# A nanobody against a Nocardiaceae DUF4180 domain-containing protein

Target sequence: MTTFQPTTKGDELMVYDDTGDPVEALDAIGATWGHEVAAVAIPISRLPPGFLDLSTGVAGEYLQKMVQYKVLIAIVGDISTEVGRSEPLAAFVRESNRGRHVWFVNTVDDVHARVA

Starting nanobody (VHH) sequence: EVQLQASGGGLVQAGGSLRLSCAASGRTDNIYAMAWFRQAPGKEREFVTAIRIGTGTASYTDSVKGRFTISRDNAKNTVYLEMNSLKPEDTAVYYCATMQLERVGGSDRERRKVYWGQGTQVTVSS

This is the structural model for those sequences.
């Protein structure tokens, strides 16, 4: 289930809840068409298996589609354990959070603050 | 701005094939991608497929992979949807859409603008 939450700039944040099957990248991308979407917030629990293990290539494929269709994605949830166990993931999260293509944040409120 | 004309819909038996086309006219110089969506009675409009105009890279939702093919003819500003092995579940109004990119105020950031065409009916009988 998704909701569209207004931002302070008049566009919307598309927010997935944390229940249900993994969200395919193209399904999320398609759902943004027809809306003025600042970002798509997706909980960790709704990502494809293997996403946080960079060696699987799952994150790369997923995020490449988001970039190709100009969708800013915010991945929501606490991943400190995974980051602590993988320097490649830690570096990826740090670099991602400096840009405007993919963000790793703890809460949906953090996404609202970043798009303000 | 941009105007989209979709055509090629019709009635076909299950297992059959159809080819849809979508011609873009008007302001076409900033089209980044074109897509097909569909809407069955009583359902929300759903994504089917898209193609990047500059690269020709195509993407498909799982339910149509292997059965549908999107292609482009940039000289005619037209995309096509070849639909094969059609099922009654594919019955819907099919909409063509563009994604165009516009710069946001004096910044390097780009904003997506989506424009929709008229739909074309596809009916697959069993």
């Amino acid at each position: 289930m998704t909701t569209f939450q207004p931002t302070t700039k008049g566009d919307e944040l598309m927010v997935y809840d944390d229940t249900g099957d993994p969200v395919e990248a193209l399904d999320a991308i398609g759902a943004t068409w027809g809306h003025e979407v600042a970002a798509v917030a997706i909980p960790i629990s709704r990502l494809p298996p293997g996403f946080l293990d960079l060696s699987t290539g799952v994150a790369g494929e997923y995020l490449q589609k988001m970039v190709q269709y100009k969708v800013l994605i915010a991945i929501v949830g606490d991943i400190s354990t995974e980051v602590g166990r993988s320097e490649p993931l830690a570096a990826f999260v740090r670099e991602s959070n400096r840009g405007r293509h993919v963000w790793f944040v703890n809460t949906v409120d953090d996404v609202h603050a970043r798009v303000a | 701005e941009v105007q989209l004309q979709a055509s090629g819909g019709g009635l076909v038996q299950a297992g059959g094939s159809l080819r849809l086309s979508c011609a873009a006219s008007g302001r076409t110089d900033n089209i980044y991608a074109m897509a097909w969506f569909r809407q069955a009675p009583g359902k929300e409009r759903e994504f089917v497929t898209a193609i990047r105009i500059g690269t020709g890279t195509a993407s498909y939702t799982d339910s149509v992979k292997g059965r549908f093919t999107i292609s482009r003819d940039n000289a005619k500003n037209t995309v096509y949807l070849e639909m094969n092995s059609l099922k009654p579940e594919d019955t819907a109004v099919y909409y063509c859409a563009t994604m165009q990119l516009e710069r946001v105020g004096g910044s390097d950031r780009e904003r997506r603008k989506v424009y929709w065409g008229q739909g074309t009916q596809v009916t697959v009988s069993s």

The site comprises the target's helical residues Leu26, Asp27, Gly30, Thr32, Gln68 and Tyr69, and its loop residues Lys9, Glu24, Trp33, Gly34, His35, Glu36, Lys70, Val71 and Arg100. Numbering is sequential along each chain, without an antibody scheme, and every substitution is in the binder. All structures and binding changes are computed, and none has been checked by experiment.

## Around target Trp33 and Lys70

Step 1 applies p.Asp29Ser + p.Arg52Phe + p.Val114Ile to the starting design, the initial running best. Asp29 has no lasting contact, Arg52 grazes target Gln68 and Tyr69, and Val114 rests against target Trp33. Predicted affinity is far lower. The variant cannot be placed reliably, so contacts offer no explanation.

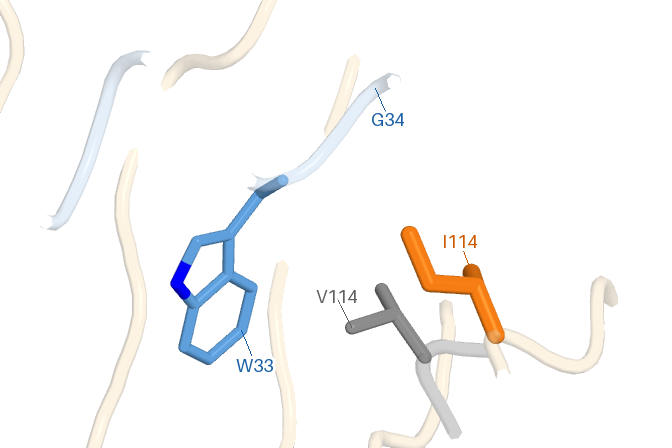
p.Val114Ile by target Trp33 and Gly34, with the old side chain gray, the new one orange and target residues blue. Throughout, dashed lines are the polar contacts of just the one model drawn; the description keeps to bonds found in a majority of the models.

In step 2, p.Tyr32His + p.Ala97Ser + p.Leu101Arg, Tyr32 starts out hydrogen-bonded to the target's Gln68 backbone. Tyr32 and Leu101 flank target Lys70, and Ala97 meets Trp33. A large predicted loss follows. Ser97 hydrogen-bonds to Trp33, but His32 lacks the backbone bond, Arg101 brings positive charge near Lys70, and binder Glu110 loses its salt bridge to that lysine. Repulsion and the missing bonds probably outweigh the addition.

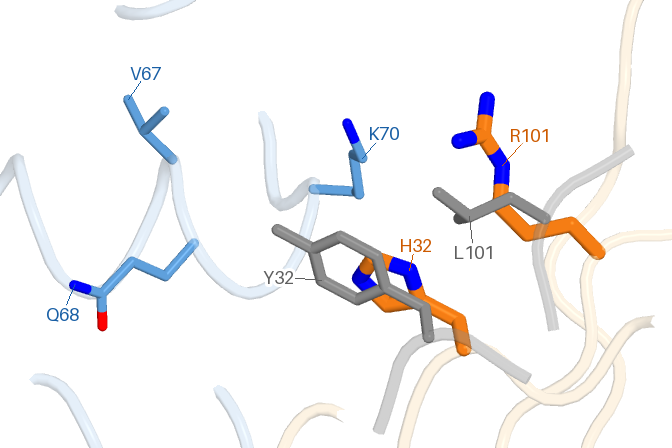
p.Tyr32His and p.Leu101Arg by target Val67, Gln68 and Lys70.

Step 3, p.Ser59Ala + p.Leu101Tyr, changes residues lying against target Leu26 and Lys70, respectively. It scores far below the running best, with no dependable binding geometry. The lost hydroxyl or the bulkier ring could be responsible.

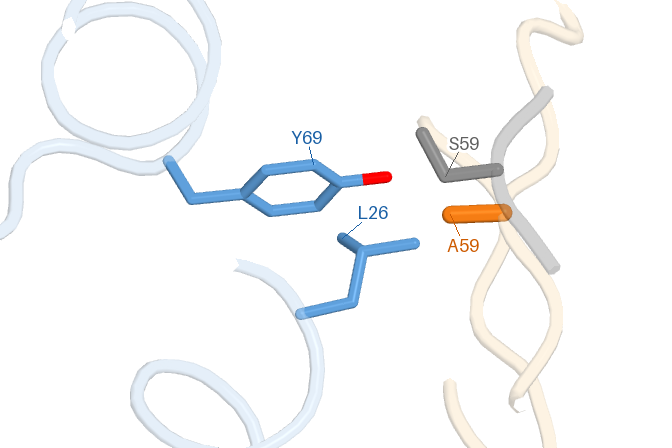
p.Ser59Ala by target Leu26 and Tyr69.

Step 4 makes p.Tyr32Lys + p.Arg111Val, replacing the tyrosine that engages target Gln68 and Lys70 and an arginine that skims target Glu36. This is expected to reduce affinity greatly. The pose is uncertain, but a lysine beside Lys70 would plausibly be repelled.

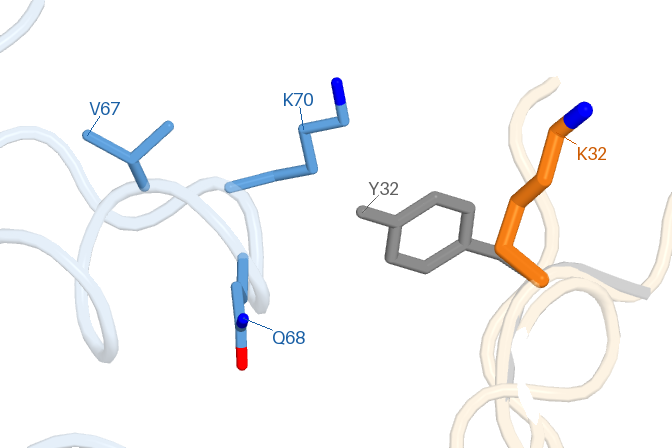
p.Tyr32Lys, overlaid on the earlier pose, by target Val67, Gln68 and Lys70.

## Target Tyr69 and its neighbors

Step 5 is p.Ala50Phe + p.Met99Val. Ala50 touches target Tyr69, while Met99 spans Trp33 and Tyr69. The pair is predicted to destabilize the complex severely, and no clear pose emerges. Phenylalanine may overfill alanine's space, and valine may lack methionine's reach.

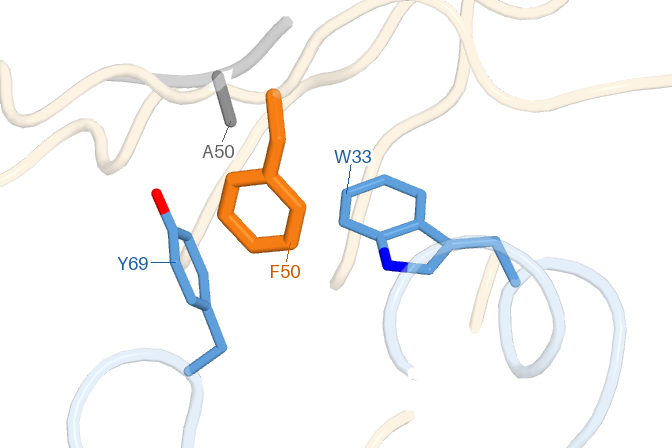
p.Ala50Phe by target Trp33 and Tyr69.

Step 6 combines p.Thr57Met + p.Leu101Asp + p.Arg112Thr. Thr57 brushes target Gln68 and Tyr69, and Leu101 contacts Lys70. Arg112 hydrogen-bonds to target Thr32 and the backbones of Thr32 and Tyr69, while leaning on Lys70. Predicted affinity is much lower. Placement is unreliable, though threonine seems too short to reproduce arginine's network.

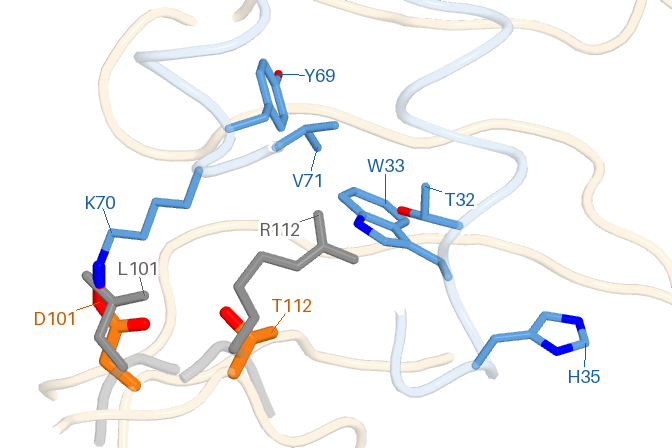
p.Arg112Thr and p.Leu101Asp by target Thr32, Tyr69 and Lys70.

Step 7, p.Ala33Val + p.Arg52Phe, alters an alanine that just reaches target Tyr69 and the arginine grazing Gln68 and Tyr69. The result is a large predicted gain and a new running best. Binder Val33 now nestles against target Trp33 and Tyr69, and Phe52 lies against Gln68 and Tyr69. Both probably turn loose contact into snug hydrophobic packing, though their shares cannot be separated.

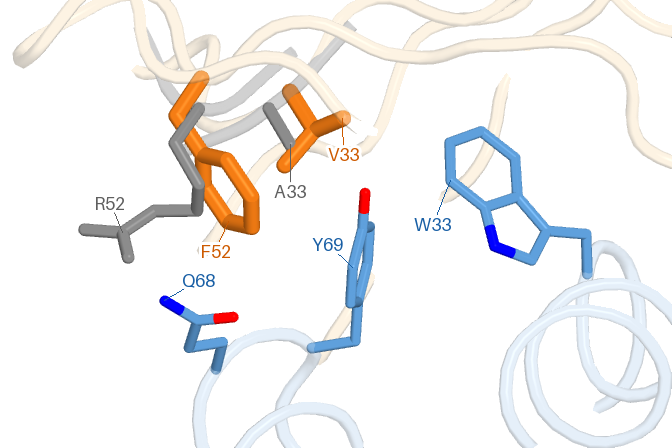
p.Arg52Phe and p.Ala33Val by target Trp33, Gln68 and Tyr69.

## CDR3 and CDR2 beside the aromatic patch

Step 8 adds p.Gln100Val + p.Lys113Leu + p.Val114Ile. Of the old residues, only Val114 keeps contact with the target, at Trp33 and Gly34. Predicted affinity is higher, and this becomes the running best. Ile114 stays on Trp33, Val100 and Leu113 make no lasting contact, and binder Arg111 gains a salt bridge to target Glu36, perhaps because CDR3 settles differently. The design now carries both Phe52 and Ile114, so the predicted loss in step 1 may reflect Ser29 or the different background.

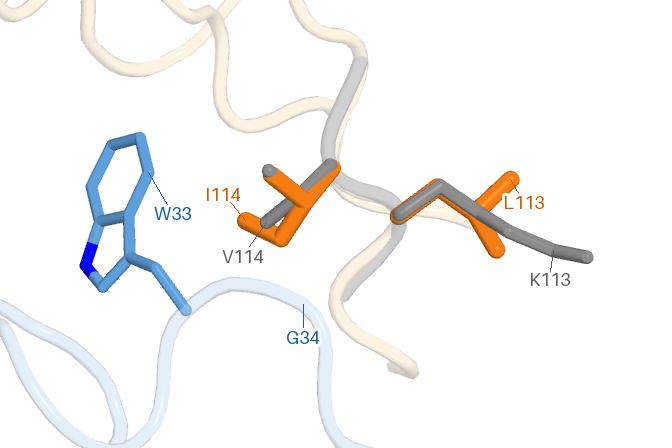
p.Val114Ile and p.Lys113Leu by target Trp33 and Gly34.

Step 9 tries p.Phe52Leu + p.Ala58Pro + p.Val104Ile, where only Phe52 engages the target, at Gln68 and Tyr69. Predicted affinity is essentially unchanged, and the running best stands. Leu52 keeps Tyr69 but not Gln68, binder Ser59 gains packing against Tyr69, and the Arg111 salt bridge disappears. Pro58 and Ile104 stay off the target. Position 52 apparently tolerates a nonaromatic hydrophobic residue.

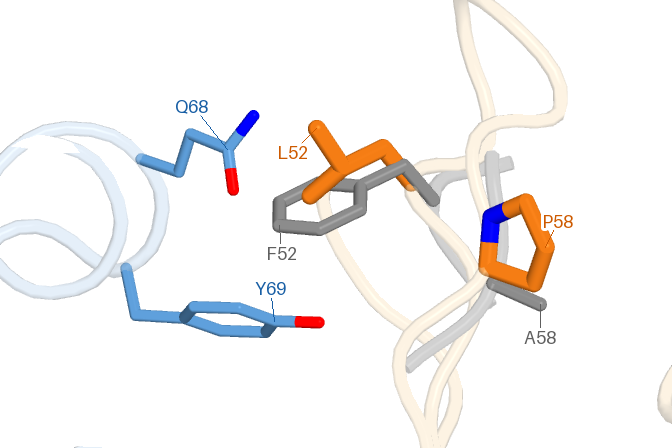
p.Phe52Leu and p.Ala58Pro by target Gln68 and Tyr69.

Step 10 is p.Ile31Leu + p.Val33Ala + p.Phe52Arg. Ile31 has no persistent partner, while Val33 and Phe52 together cover target Trp33, Gln68 and Tyr69. The variant scores far below the running best. Leu31 remains free, Ala33 hardly reaches Tyr69, Arg52 rests only against Gln68, and Ser59 loses a hydrogen bond to Tyr69. This mirrors step 7 and suggests that covering Tyr69 matters.

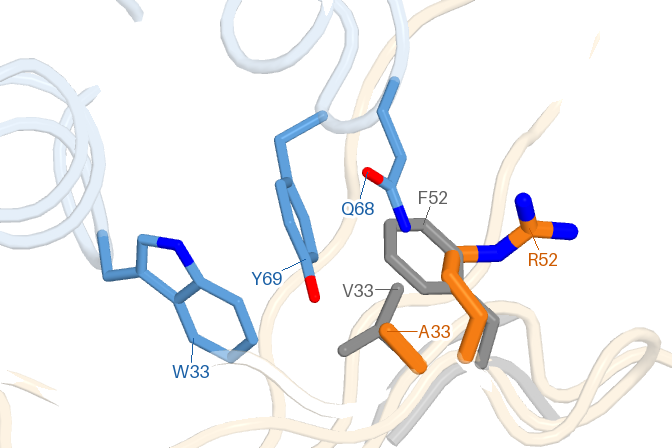
p.Phe52Arg and p.Val33Ala by target Trp33, Gln68 and Tyr69.

## The charged rim and nearby packing

Step 11 introduces p.Arg111Ile + p.Arg112Leu + p.Ile114Leu. Arg111 pairs with target Glu36, Arg112 bonds to Thr32 and Tyr69, and Ile114 touches Trp33. These changes are expected to reduce affinity sharply. No trustworthy pose results, but aliphatic side chains cannot supply the arginines' polar bonds, a likely cost.

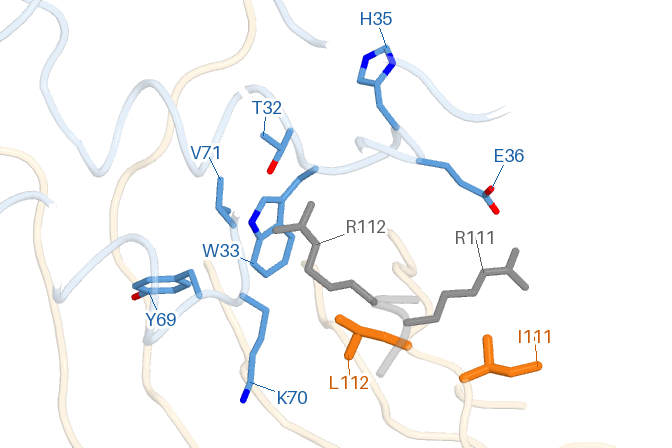
p.Arg112Leu and p.Arg111Ile, overlaid on the earlier pose, by target Thr32, Glu36 and Tyr69.

Step 12, p.Tyr32His + p.Leu101Trp + p.Glu110Trp, replaces residues surrounding target Lys70, including its salt-bridge partner Glu110 and the tyrosine bonded to Gln68. The predicted loss is large, and the binding mode is unresolved. The tryptophans may crowd the lysine while leaving its charge unpaired.

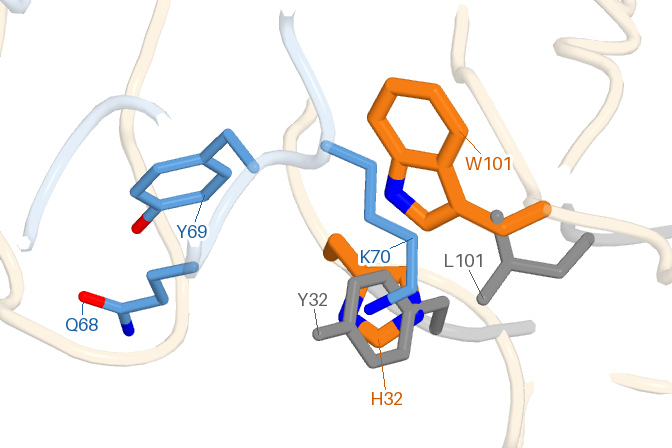
p.Leu101Trp and p.Tyr32His by target Gln68, Tyr69 and Lys70.

Step 13 makes p.Phe52Tyr + p.Arg109Glu. Phe52 covers target Gln68 and Tyr69, and Arg109 sits near the target's similarly positive Lys9 and Arg100. Predicted affinity is far lower. Tyr52 keeps the packing and hydrogen-bonds to the Gln68 backbone, while Glu109 finds no lasting partner. Elsewhere, binder Met99 regains Tyr69, but Phe47 leaves target Gly30 and the Glu110 salt bridge breaks. An acid next to Glu110 may disturb CDR3, although burying the new hydroxyl could also be costly.

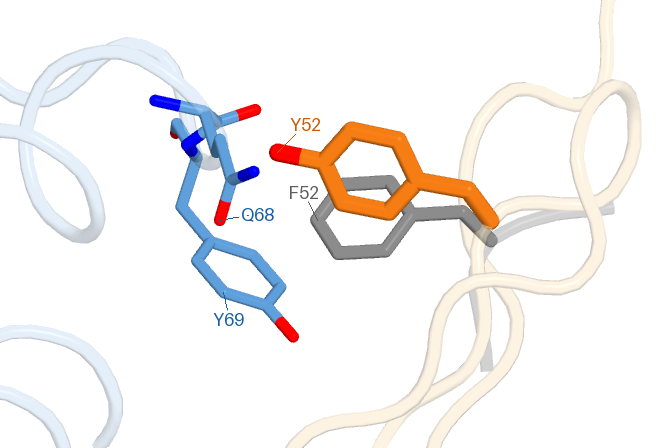
p.Phe52Tyr by target Gln68 and Tyr69.

Step 14, p.Phe52Thr + p.Met99Asn, exchanges the ring against target Gln68 and Tyr69 and the methionine against Trp33. It is predicted to destabilize the complex greatly. With the pose in doubt, one can only infer that small polar residues cover these aromatics poorly.

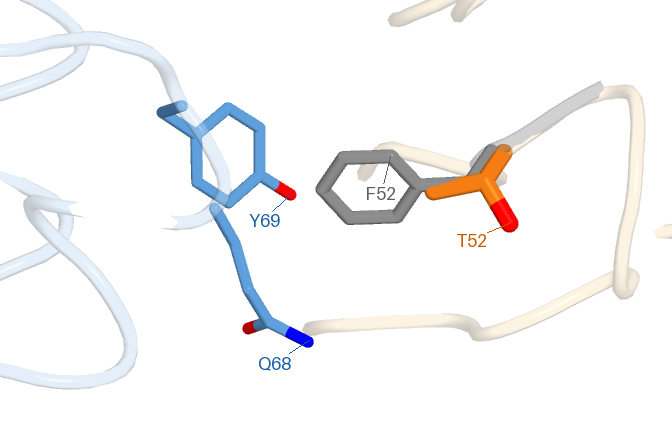
p.Phe52Thr, overlaid on the earlier pose, by target Gln68 and Tyr69.

Step 15 applies p.Leu101Lys + p.Glu110Gln + p.Arg111Asn. Leu101 touches target Lys70, and Glu110 and Arg111 form salt bridges with Lys70 and Glu36, respectively. The variant scores far below the running best and has no credible placement. Removing those charge pairs while putting a lysine near Lys70 is a plausible cause.

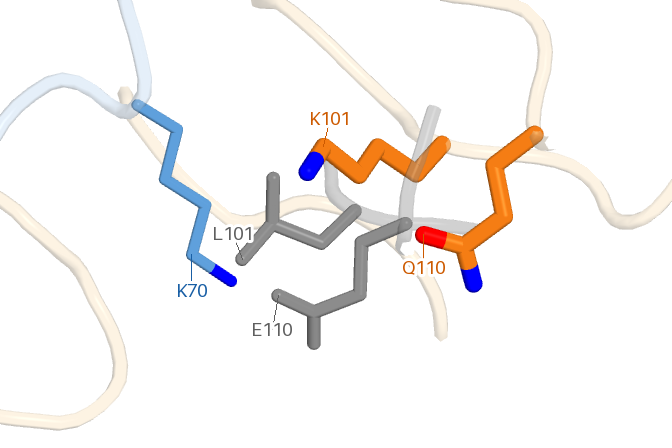
p.Leu101Lys and p.Glu110Gln by target Lys70.

## The whole interface

The best design overall comes from step 8 and carries p.Ala33Val + p.Arg52Phe + p.Gln100Val + p.Lys113Leu + p.Val114Ile. Its interface is modelled with confidence, and its predicted affinity is far higher than at the start.

Final sequence: EVQLQASGGGLVQAGGSLRLSCAASGRTDNIYVMAWFRQAPGKEREFVTAIFIGTGTASYTDSVKGRFTISRDNAKNTVYLEMNSLKPEDTAVYYCATMVLERVGGSDRERRLIYWGQGTQVTVSS

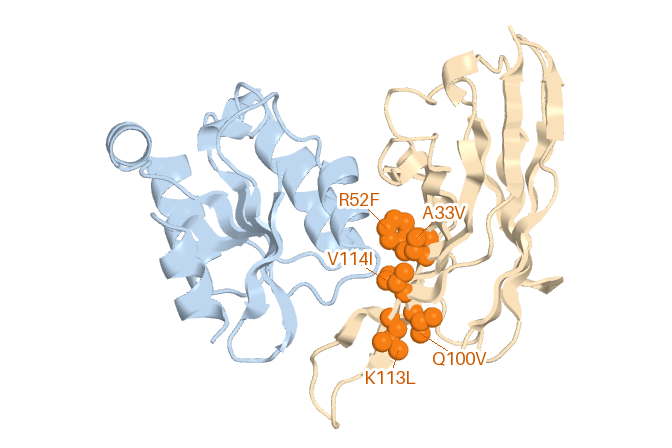
The final complex, with the target pale blue, the binder pale orange and side chains that differ from the start as orange spheres.

The predictions favor close hydrophobic cover of the target's aromatics. Binder Val33, Ala35, Phe37, Ala97, Met99, Ile114 and Trp116 surround Trp33. Val33, a small Ala50 and a hydrophobic residue at 52, phenylalanine or apparently leucine, cover Tyr69. Phe47 and Ser59 meet Leu26, and Ser59 also hydrogen-bonds to Tyr69.

Around this core, they favor keeping binder Tyr32 for the Gln68 backbone, Leu101 and acidic Glu110 for Lys70, and long, hydrogen-bonding Arg112 for Thr32 and Tyr69. Arg111 pairs with Glu36, though step 9 suggests that bridge is dispensable.

They disfavor added positive charge or bulk near target Lys70, small polar residues at binder positions 52 and 99, and replacing Arg112. Like charges persist, binder Asp62 near target Glu24 and binder Arg109 near Lys9 and Arg100, yet the variant reversing Arg109's charge brings a large predicted loss. Because substitutions always come in groups, each single-position preference remains an inference.